Q: The target is endoribonuclease YbeY from Nitrospirota, or possibly one domain of it, with this sequence: MKVLIQNRQKPTKLNLQKIKRDSAALLRLLGLKDAELSLLLVDDGRMKELNHKYRGIDRATDVLSFPQIQNKIQDTRFRIQDKKNRASCIVHRASLASLVLGDVVINLQAVKRQAPEHGLSFNEELRWLLVHGVLHLIGYDHERSKYAERKMRSKEKELRGYLGRSKN

The starting design is a 67-residue minibinder: EIVIITEEQLQQEIEYFDRRARKSKDSKKLAAKFKELLNAFRAWKKNRSSVGLIRLLFEFEELAEKA

Predicted structure:
């Protein structure tokens, strides 16, 4: 597995080794031992720019996930059949030698603000957003239905519990 | 929130960085990063696979800021 971290902010002091270990542990817990994750750590200003550019929303948010799931394993048994107005889209299977999940962008100033609101430490809140962002990369979607929301939240709680036992 | 980058958005980013690479004093490093970005975009178009396109955009911006 490969966890690539870019720290593109200065206001928040970080333990980058802990973040890398938590990310690697998360990927192992998900059975993604051959996966590549890109993790980008930003501030409010950069997150506002990304959110505006790609979602048209002129405000910072806490996490954005940029999945590359058109060729991902979670939907490899599914073939899109769409004829007429539904052009046939044949999804090319990517090589299984390396699985690129995509990018997770986390706003550390939002982590700093949200942690006390949730009764969490900074590291606990950051871990929660990391779990949330990665679950989005692999196809969890809390906006589709109440069932999907509960399924994602249940998985988040499970993963956060396991990661919370890995002290440093 | 989930963001699906469209082909139009990728094309706009490539055109923007191409213009910046042509104007930079450190154009060799930017040209190399631009080629890497272009190769990633071509791979995305051909196979719908990615190599962390946002990561590459951030690396290009970092080089451009230092140039």
């Amino acid at each position: 597995m490969k966890v690539l971290i870019q720290n593109r902010q200065k206001p928040t002091k970080l333990n980058l080794q802990k973040i890398k270990r938590d990310s690697a542990a998360l990927l192992r817990l998900l059975g993604l031992k051959d996966a590549e994750l890109s993790l980008l750590l930003v501030d409010d200003g950069r997150m506002k720019e990304l959110n505006h550019k790609y979602r048209g929303i002129d405000r910072a948010t806490d996490v954005l996930s940029f999945p590359q799931i058109q060729n991902k394993i979670q939907d490899t048994r599914f073939r899109i059949q769409d004829k007429k107005n539904r052009a046939s889209c044949i999804v090319h299977r990517a090589s299984l030698a390396s699985l690129v999940l995509g990018d997770v962008v986390i706003n550390l100033q939002a982590v700093k603000r949200q942690a006390p609101e949730h009764g969490l430490s900074f590291n606990e809140e950051l871990r929660w957003l990391l779990v949330h962002g990665v679950l989005h990369l692999i196809g969890y979607d809390h906006e589709r239905s109440k069932y999907a929301e509960r399924k994602m939240r249940s998985k988040e709680k499970e993963l956060r519990g396991y990661l919370g036992r890995s002290k440093n | 929130e989930i963001v699906i980058i469209t082909e139009e958005q990728l094309q706009q980013e490539i055109e923007y960085f191409d213009r910046r690479a042509r104007k930079s004093k450190d154009s060799k490093k930017l040209a190399a990063k631009f080629k890497e970005l272009l190769n990633a975009f071509r791979a995305w178009k051909k196979n719908r696979s990615s190599v962390g396109l946002i990561r590459l955009l951030f690396e290009f911006e970092e080089l451009a800021e230092k140039a």

Where do they meet?

A: The binder's N-terminal loop runs along the target's strand at V63 to P67, and its first helix meets the target's K53 and Y54. Its third helix lies across the target's L4, L40, V42 and D103, reaching R8 and R46. Every structure here is computed, and every effect rests on a prediction model's interface score rather than on measurement.

Q: What happens when the binder takes N47Q, S49T and E61D?

A: The variant scores far below the starting design, which stays as the working design. The model cannot place it reliably. The binder's N47 and S49 have no lasting contacts, while its E61 forms a salt bridge with the target's R46. Shorter aspartate may fall short of that partner, but the three mutations are not separated.

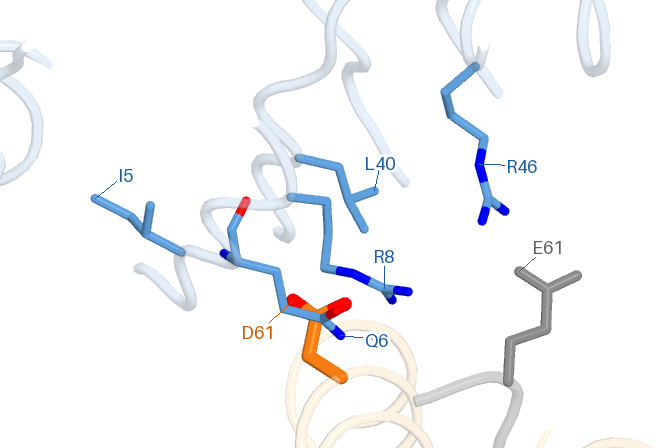
E61D overlaid on the earlier pose near the target's R8 and R46, with the old side chain gray, the new one orange and target residues blue. Dashes in these pictures mark polar contacts in a single prediction; the discussion ignores those that don't recur across predictions.

Q: And I4R?

A: It scores about level and is not kept. The binder's isoleucine rests against the target's P67, whereas arginine hydrogen-bonds to the target's Q70, apparently an even trade.

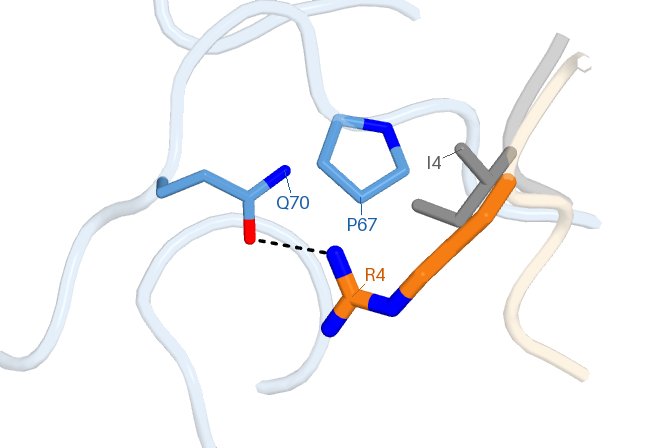
I4R beside the target's P67 and Q70.

Q: How do E1G, S24A and G52A fare together?

A: The predicted effect is strongly positive, and this becomes the working design. The binder's G1 keeps the backbone hydrogen bonds to the target's V63 and S65, shedding a contact with its R55 and a like charge near its D62. The binder's A24, like the serine, makes no lasting contact. At binder position 52, glycine only grazes the target's V100 and D103, while alanine settles against its G102. This variant alone cannot apportion the credit.

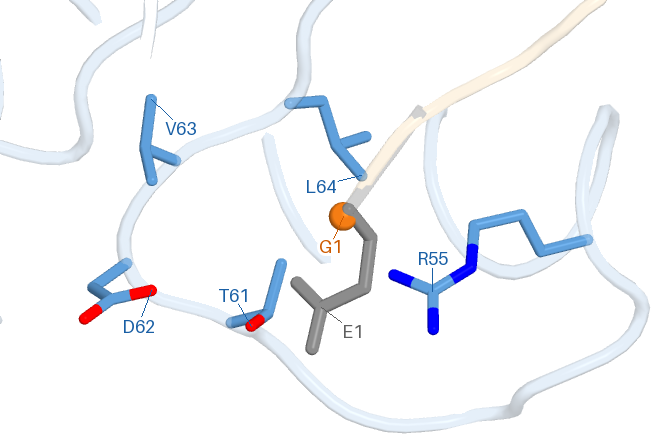
E1G with the target's R55, D62, V63 and L64.

Q: What about L57Y?

A: It underperforms badly in silico and is dropped. Either side chain only brushes the target's Y54, but the binder's Q9 and E13 lose their contacts with that residue. The larger ring may disturb how the first helix sits.

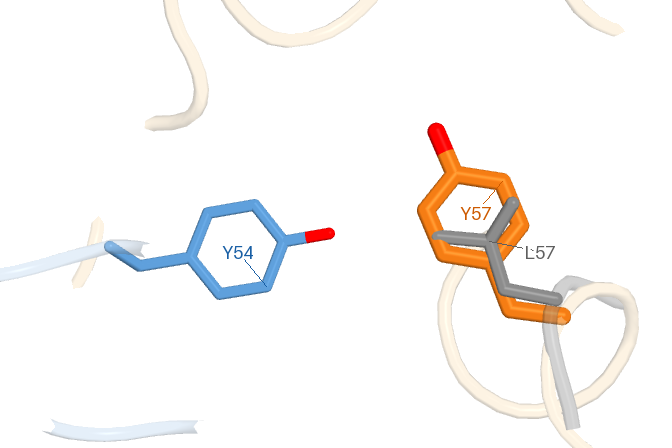
L57Y next to the target's Y54.

Q: What does A52V do?

A: It is inferior by the score, so alanine stays. Valine touches the target's S38 as well as G102, and the binder's W44 and S50 gain contacts with the target's I69 and V100. However, the binder's L53 leaves the target's Q68. A branched side chain may shift this loop unfavorably despite the added contacts.

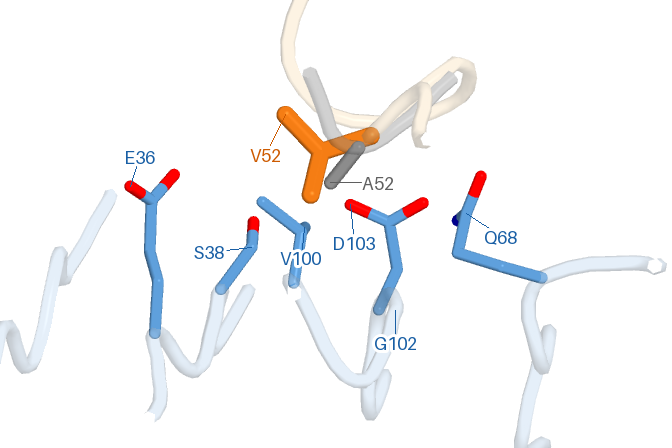
A52V with the target's S38, Q68, V100 and G102.

Q: And the reversal G1E?

A: The score is essentially unchanged, and glycine stays. The backbone bonds to the target's V63 and S65 persist, while glutamate regains the target's R55 and lies near its like-charged E143. This suggests the earlier gain comes from G52A, S24A or both, with G52A the likelier because it meets the target.

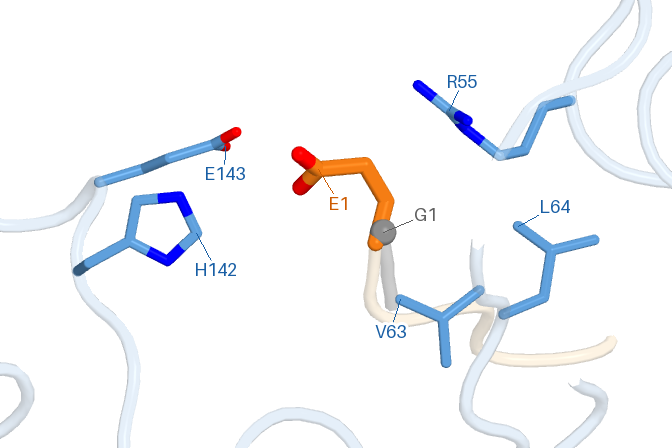
G1E among the target's R55, V63, L64 and E143.

Q: How does F58Y compare?

A: It scores far below the working design and is discarded. The binder's phenylalanine nestles among the target's R8, L40, V42, R46 and L50. Tyrosine keeps the backbone hydrogen bond to R8 but loses V42 and L50. The binder's Q9 also loses its packing against the target's Y54, and the binder's V51 and L53 part from the target's Q68. The hydroxyl probably fits poorly at the pocket's nonpolar end.

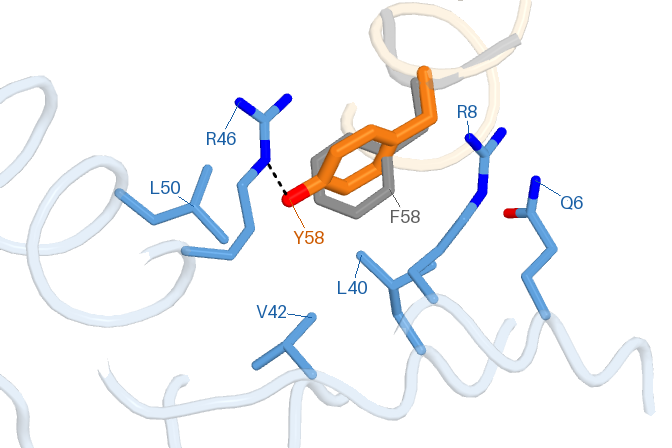
F58Y with the target's R8, L40, V42, R46 and L50.

Q: What comes of R55Q in the binder?

A: The mutation is predicted to diminish binding, so arginine stays. Glutamine retains the contact with the target's L4 and the backbone bonds to its Q6 and D103, and swaps packing against its S38 for a hydrogen bond. The binder's L53 loses the target's Q68. Arginine's length, or its charge near the acidic D103, may be what is missed.

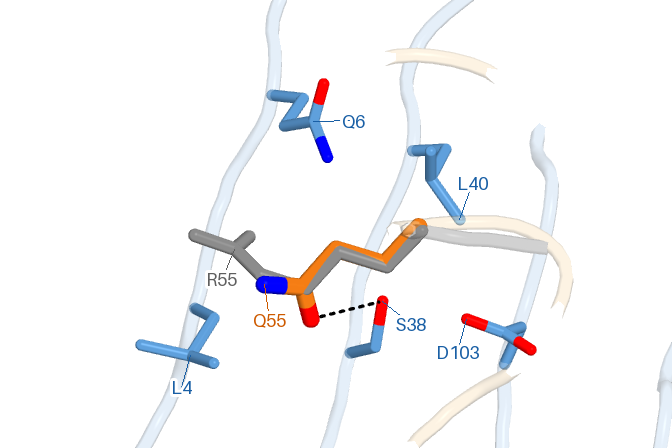
The binder's R55Q with the target's L4, Q6, S38 and D103.

Q: And E59K?

A: The predicted effect is strongly negative, and the variant is set aside without a dependable placement. The binder's glutamate only skims the target's Q6 and R8, so direct contacts explain little. Lysine may be repelled by R8.

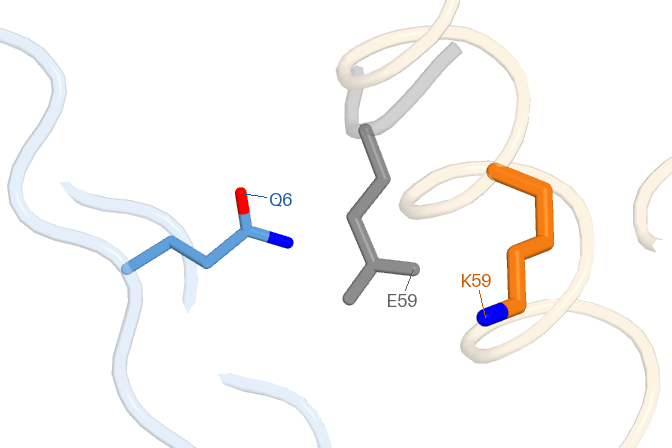
E59K overlaid on the earlier pose beside the target's Q6.

Q: What about I2F, I5V and R48F together?

A: They underperform in silico and are not kept. The binder's F2 still meets the target's P67 and H136, and its V5 still meets the target's Y54 and F66. Its F48 grazes the target's Q70, where arginine has no lasting contact, and its L53 loses the target's Q68. These modest differences single out no cause.

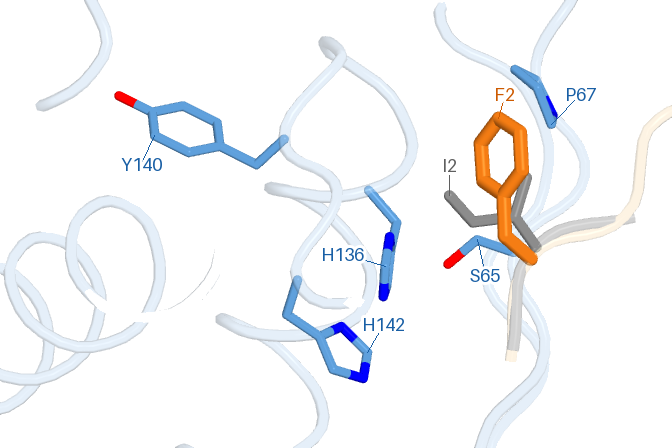
I2F with the target's P67, H136 and Y140.

Q: How does V51R fare?

A: It is superior by the score and joins the working design. Both residues make the same backbone hydrogen bond to the target's Q68, so the contacts do not explain the gain. Arginine may simply suit this loop position better than nonpolar valine.

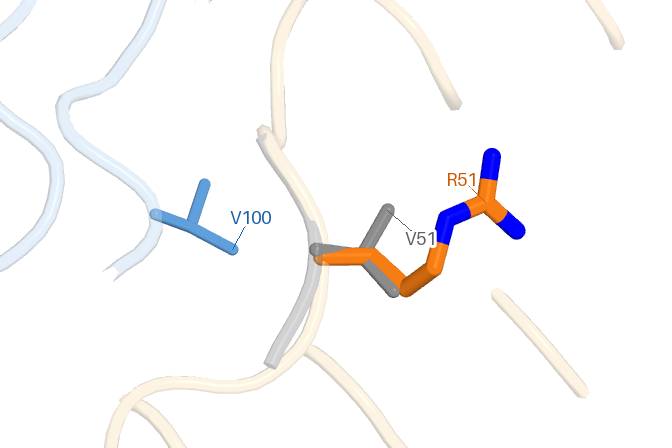
V51R near the target's V100.

Q: What does A52V do with R51 in place?

A: It scores far below the working design, and alanine again stays. Alanine lightly touches the target's S38, Q68, V100, G102 and D103, whereas valine holds no lasting contact. The binder's E13 and L53 also lose hydrogen bonds to the target's Y54 and Q68, respectively. Both valine variants suggest there is little room here.

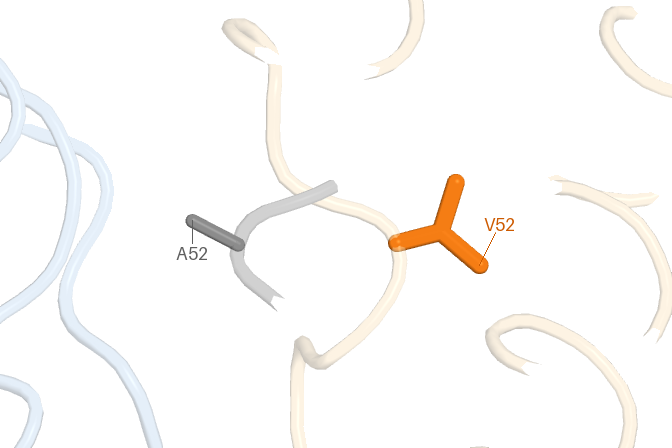
A52V with the old binder overlaid on the new pose, and no target residue near enough to draw.

Q: And Q9Y, L53D and R55A?

A: The trio is far inferior by the score and is dropped, its position on the target left uncertain. In the working design, the binder's Q9 hydrogen-bonds to the backbone of the target's Y54, and its L53 makes a backbone bond to the target's Q68. Its R55 lies across the target's L4, S38 and L40. Alanine cannot span that surface, and aspartate brings negative charge near the target's D103, but any of the three could be responsible.

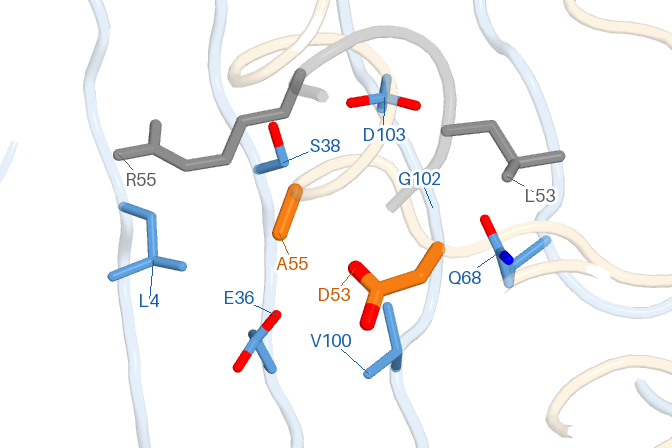
The binder's R55A and L53D overlaid on the earlier pose near the target's L4, S38, Q68 and D103.

Q: What happens with Q9I, R48V and F58Q?

A: They are predicted to diminish binding sharply and are discarded. No trustworthy arrangement emerges. Isoleucine lacks the amide with which the binder's Q9 bonds to the target's Y54, and glutamine removes the ring from the pocket around the target's L40. The binder's R48 only brushes the target's I69. The mutations cannot be ranked from this variant.

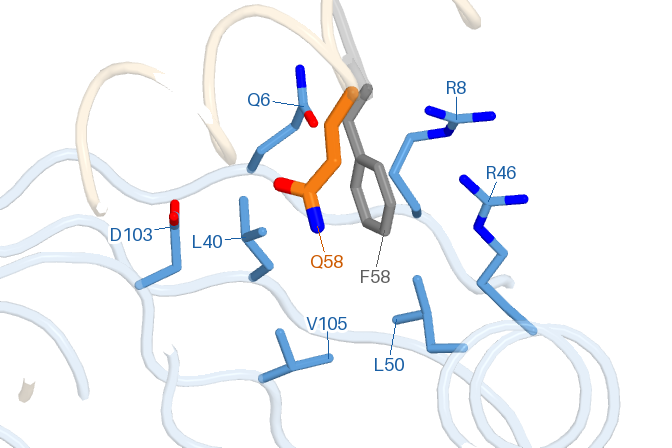
F58Q overlaid on the earlier pose with the target's R8, L40, R46 and L50.

Q: And F58Q alone?

A: It too underperforms heavily in silico, so phenylalanine stays. The model again cannot settle on a placement, showing that this mutation is enough for such a loss. A flexible polar amide presumably cannot replace a ring against the target's L40, V42 and L50.

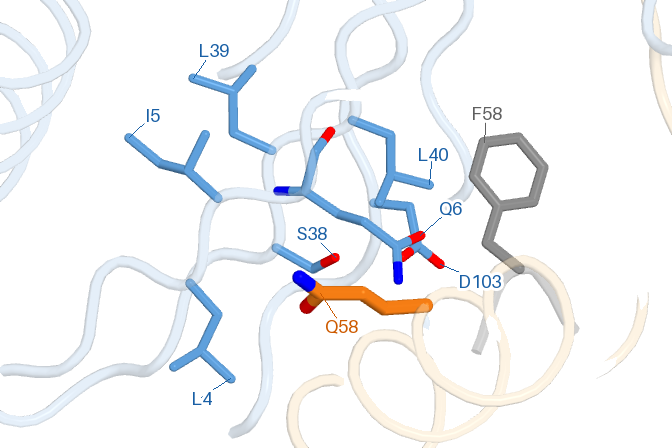
F58Q overlaid on the earlier pose with the target's L4, Q6, L40 and D103.

Q: How do E13Q, R51K and R55K compare?

A: The predicted effect is negative, and none is kept. The binder's Q13 replaces the salt bridge to the target's K53 with a hydrogen bond and loses the bond to the target's Y54. Its K51 retains the backbone bond to the target's Q68. Its K55 loses the target's L40 but adds a backbone bond to the target's Q6. The missing salt bridge is a plausible cause, though not isolated.

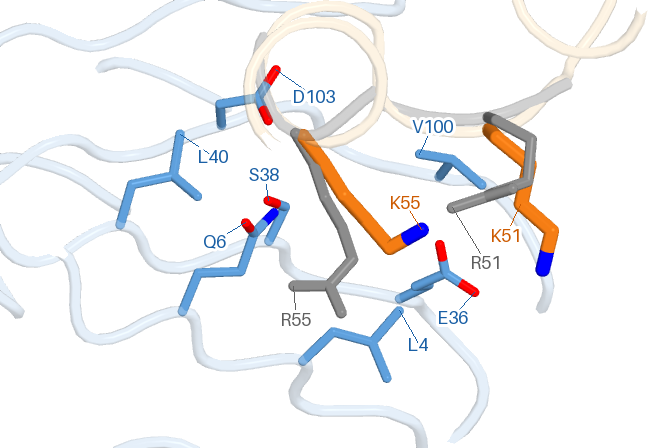
The binder's R55K and R51K with the target's L4, S38, L40 and V100.

Q: What about I5P?

A: It outperforms the working design in silico and is carried forward. Proline stays against the target's Y54 but gives up its F66. The binder's Q9 gains a bond to the backbone of the target's K53, and its W44 now packs against and hydrogen-bonds to the target's Q68. Meanwhile, the binder's L53 loses its bond to Q68, and its F58 leaves the target's L50. Proline may stiffen the loop before the first helix in a helpful shape.

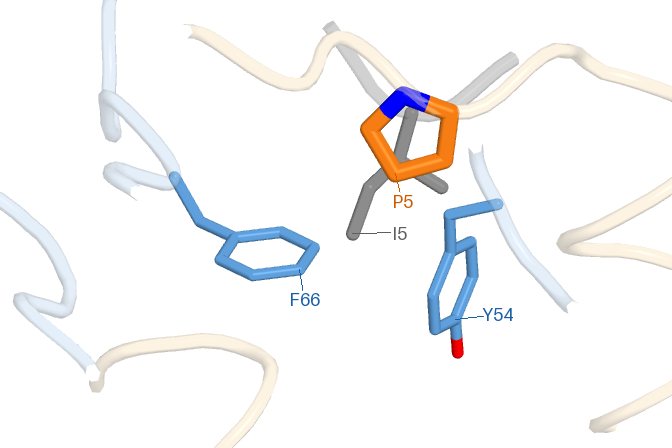
The binder's I5P with the target's Y54 and F66.

Q: Which design is best overall?

A: The one carrying E1G, I5P, S24A, V51R and G52A, which scores far above the start and has a confidently predicted interface: GIVIPTEEQLQQEIEYFDRRARKAKDSKKLAAKFKELLNAFRAWKKNRSSRALIRLLFEFEELAEKA

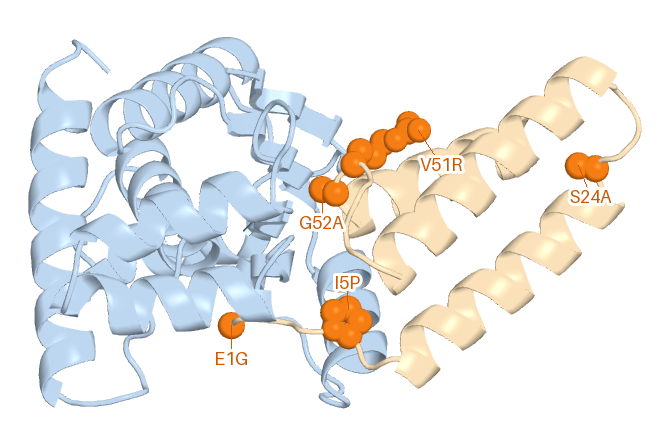
The final complex, with the target pale blue, the binder pale orange and side chains that differ from the start as orange spheres.

Q: What does this target want from a binder?

A: The predictions favor an N-terminal segment that pairs its backbone with the target's V63 and S65. The binder's nonpolar I2 and V3 cover the target's P67, H136, L64 and F66, with proline favored at binder position 5. Binder positions 1 and 4 tolerate the alternatives tried.

On the third helix, they favor phenylalanine at 58 against the target's L40 and V42, and arginine at 55 over the target's L4 and S38. The binder's I54, never varied, sits between the target's L40, Y54 and F66. The preceding loop does best with arginine at 51 and a small alanine at 52.

Around that core, the best design keeps Q9 bonded to the target's backbone, and E13 and E61 paired with the target's K53 and R46, though these are only changed in combinations. The predictions argue against valine at binder position 52, glutamine at 55, tyrosine at 57, tyrosine or glutamine at 58, and lysine at 59.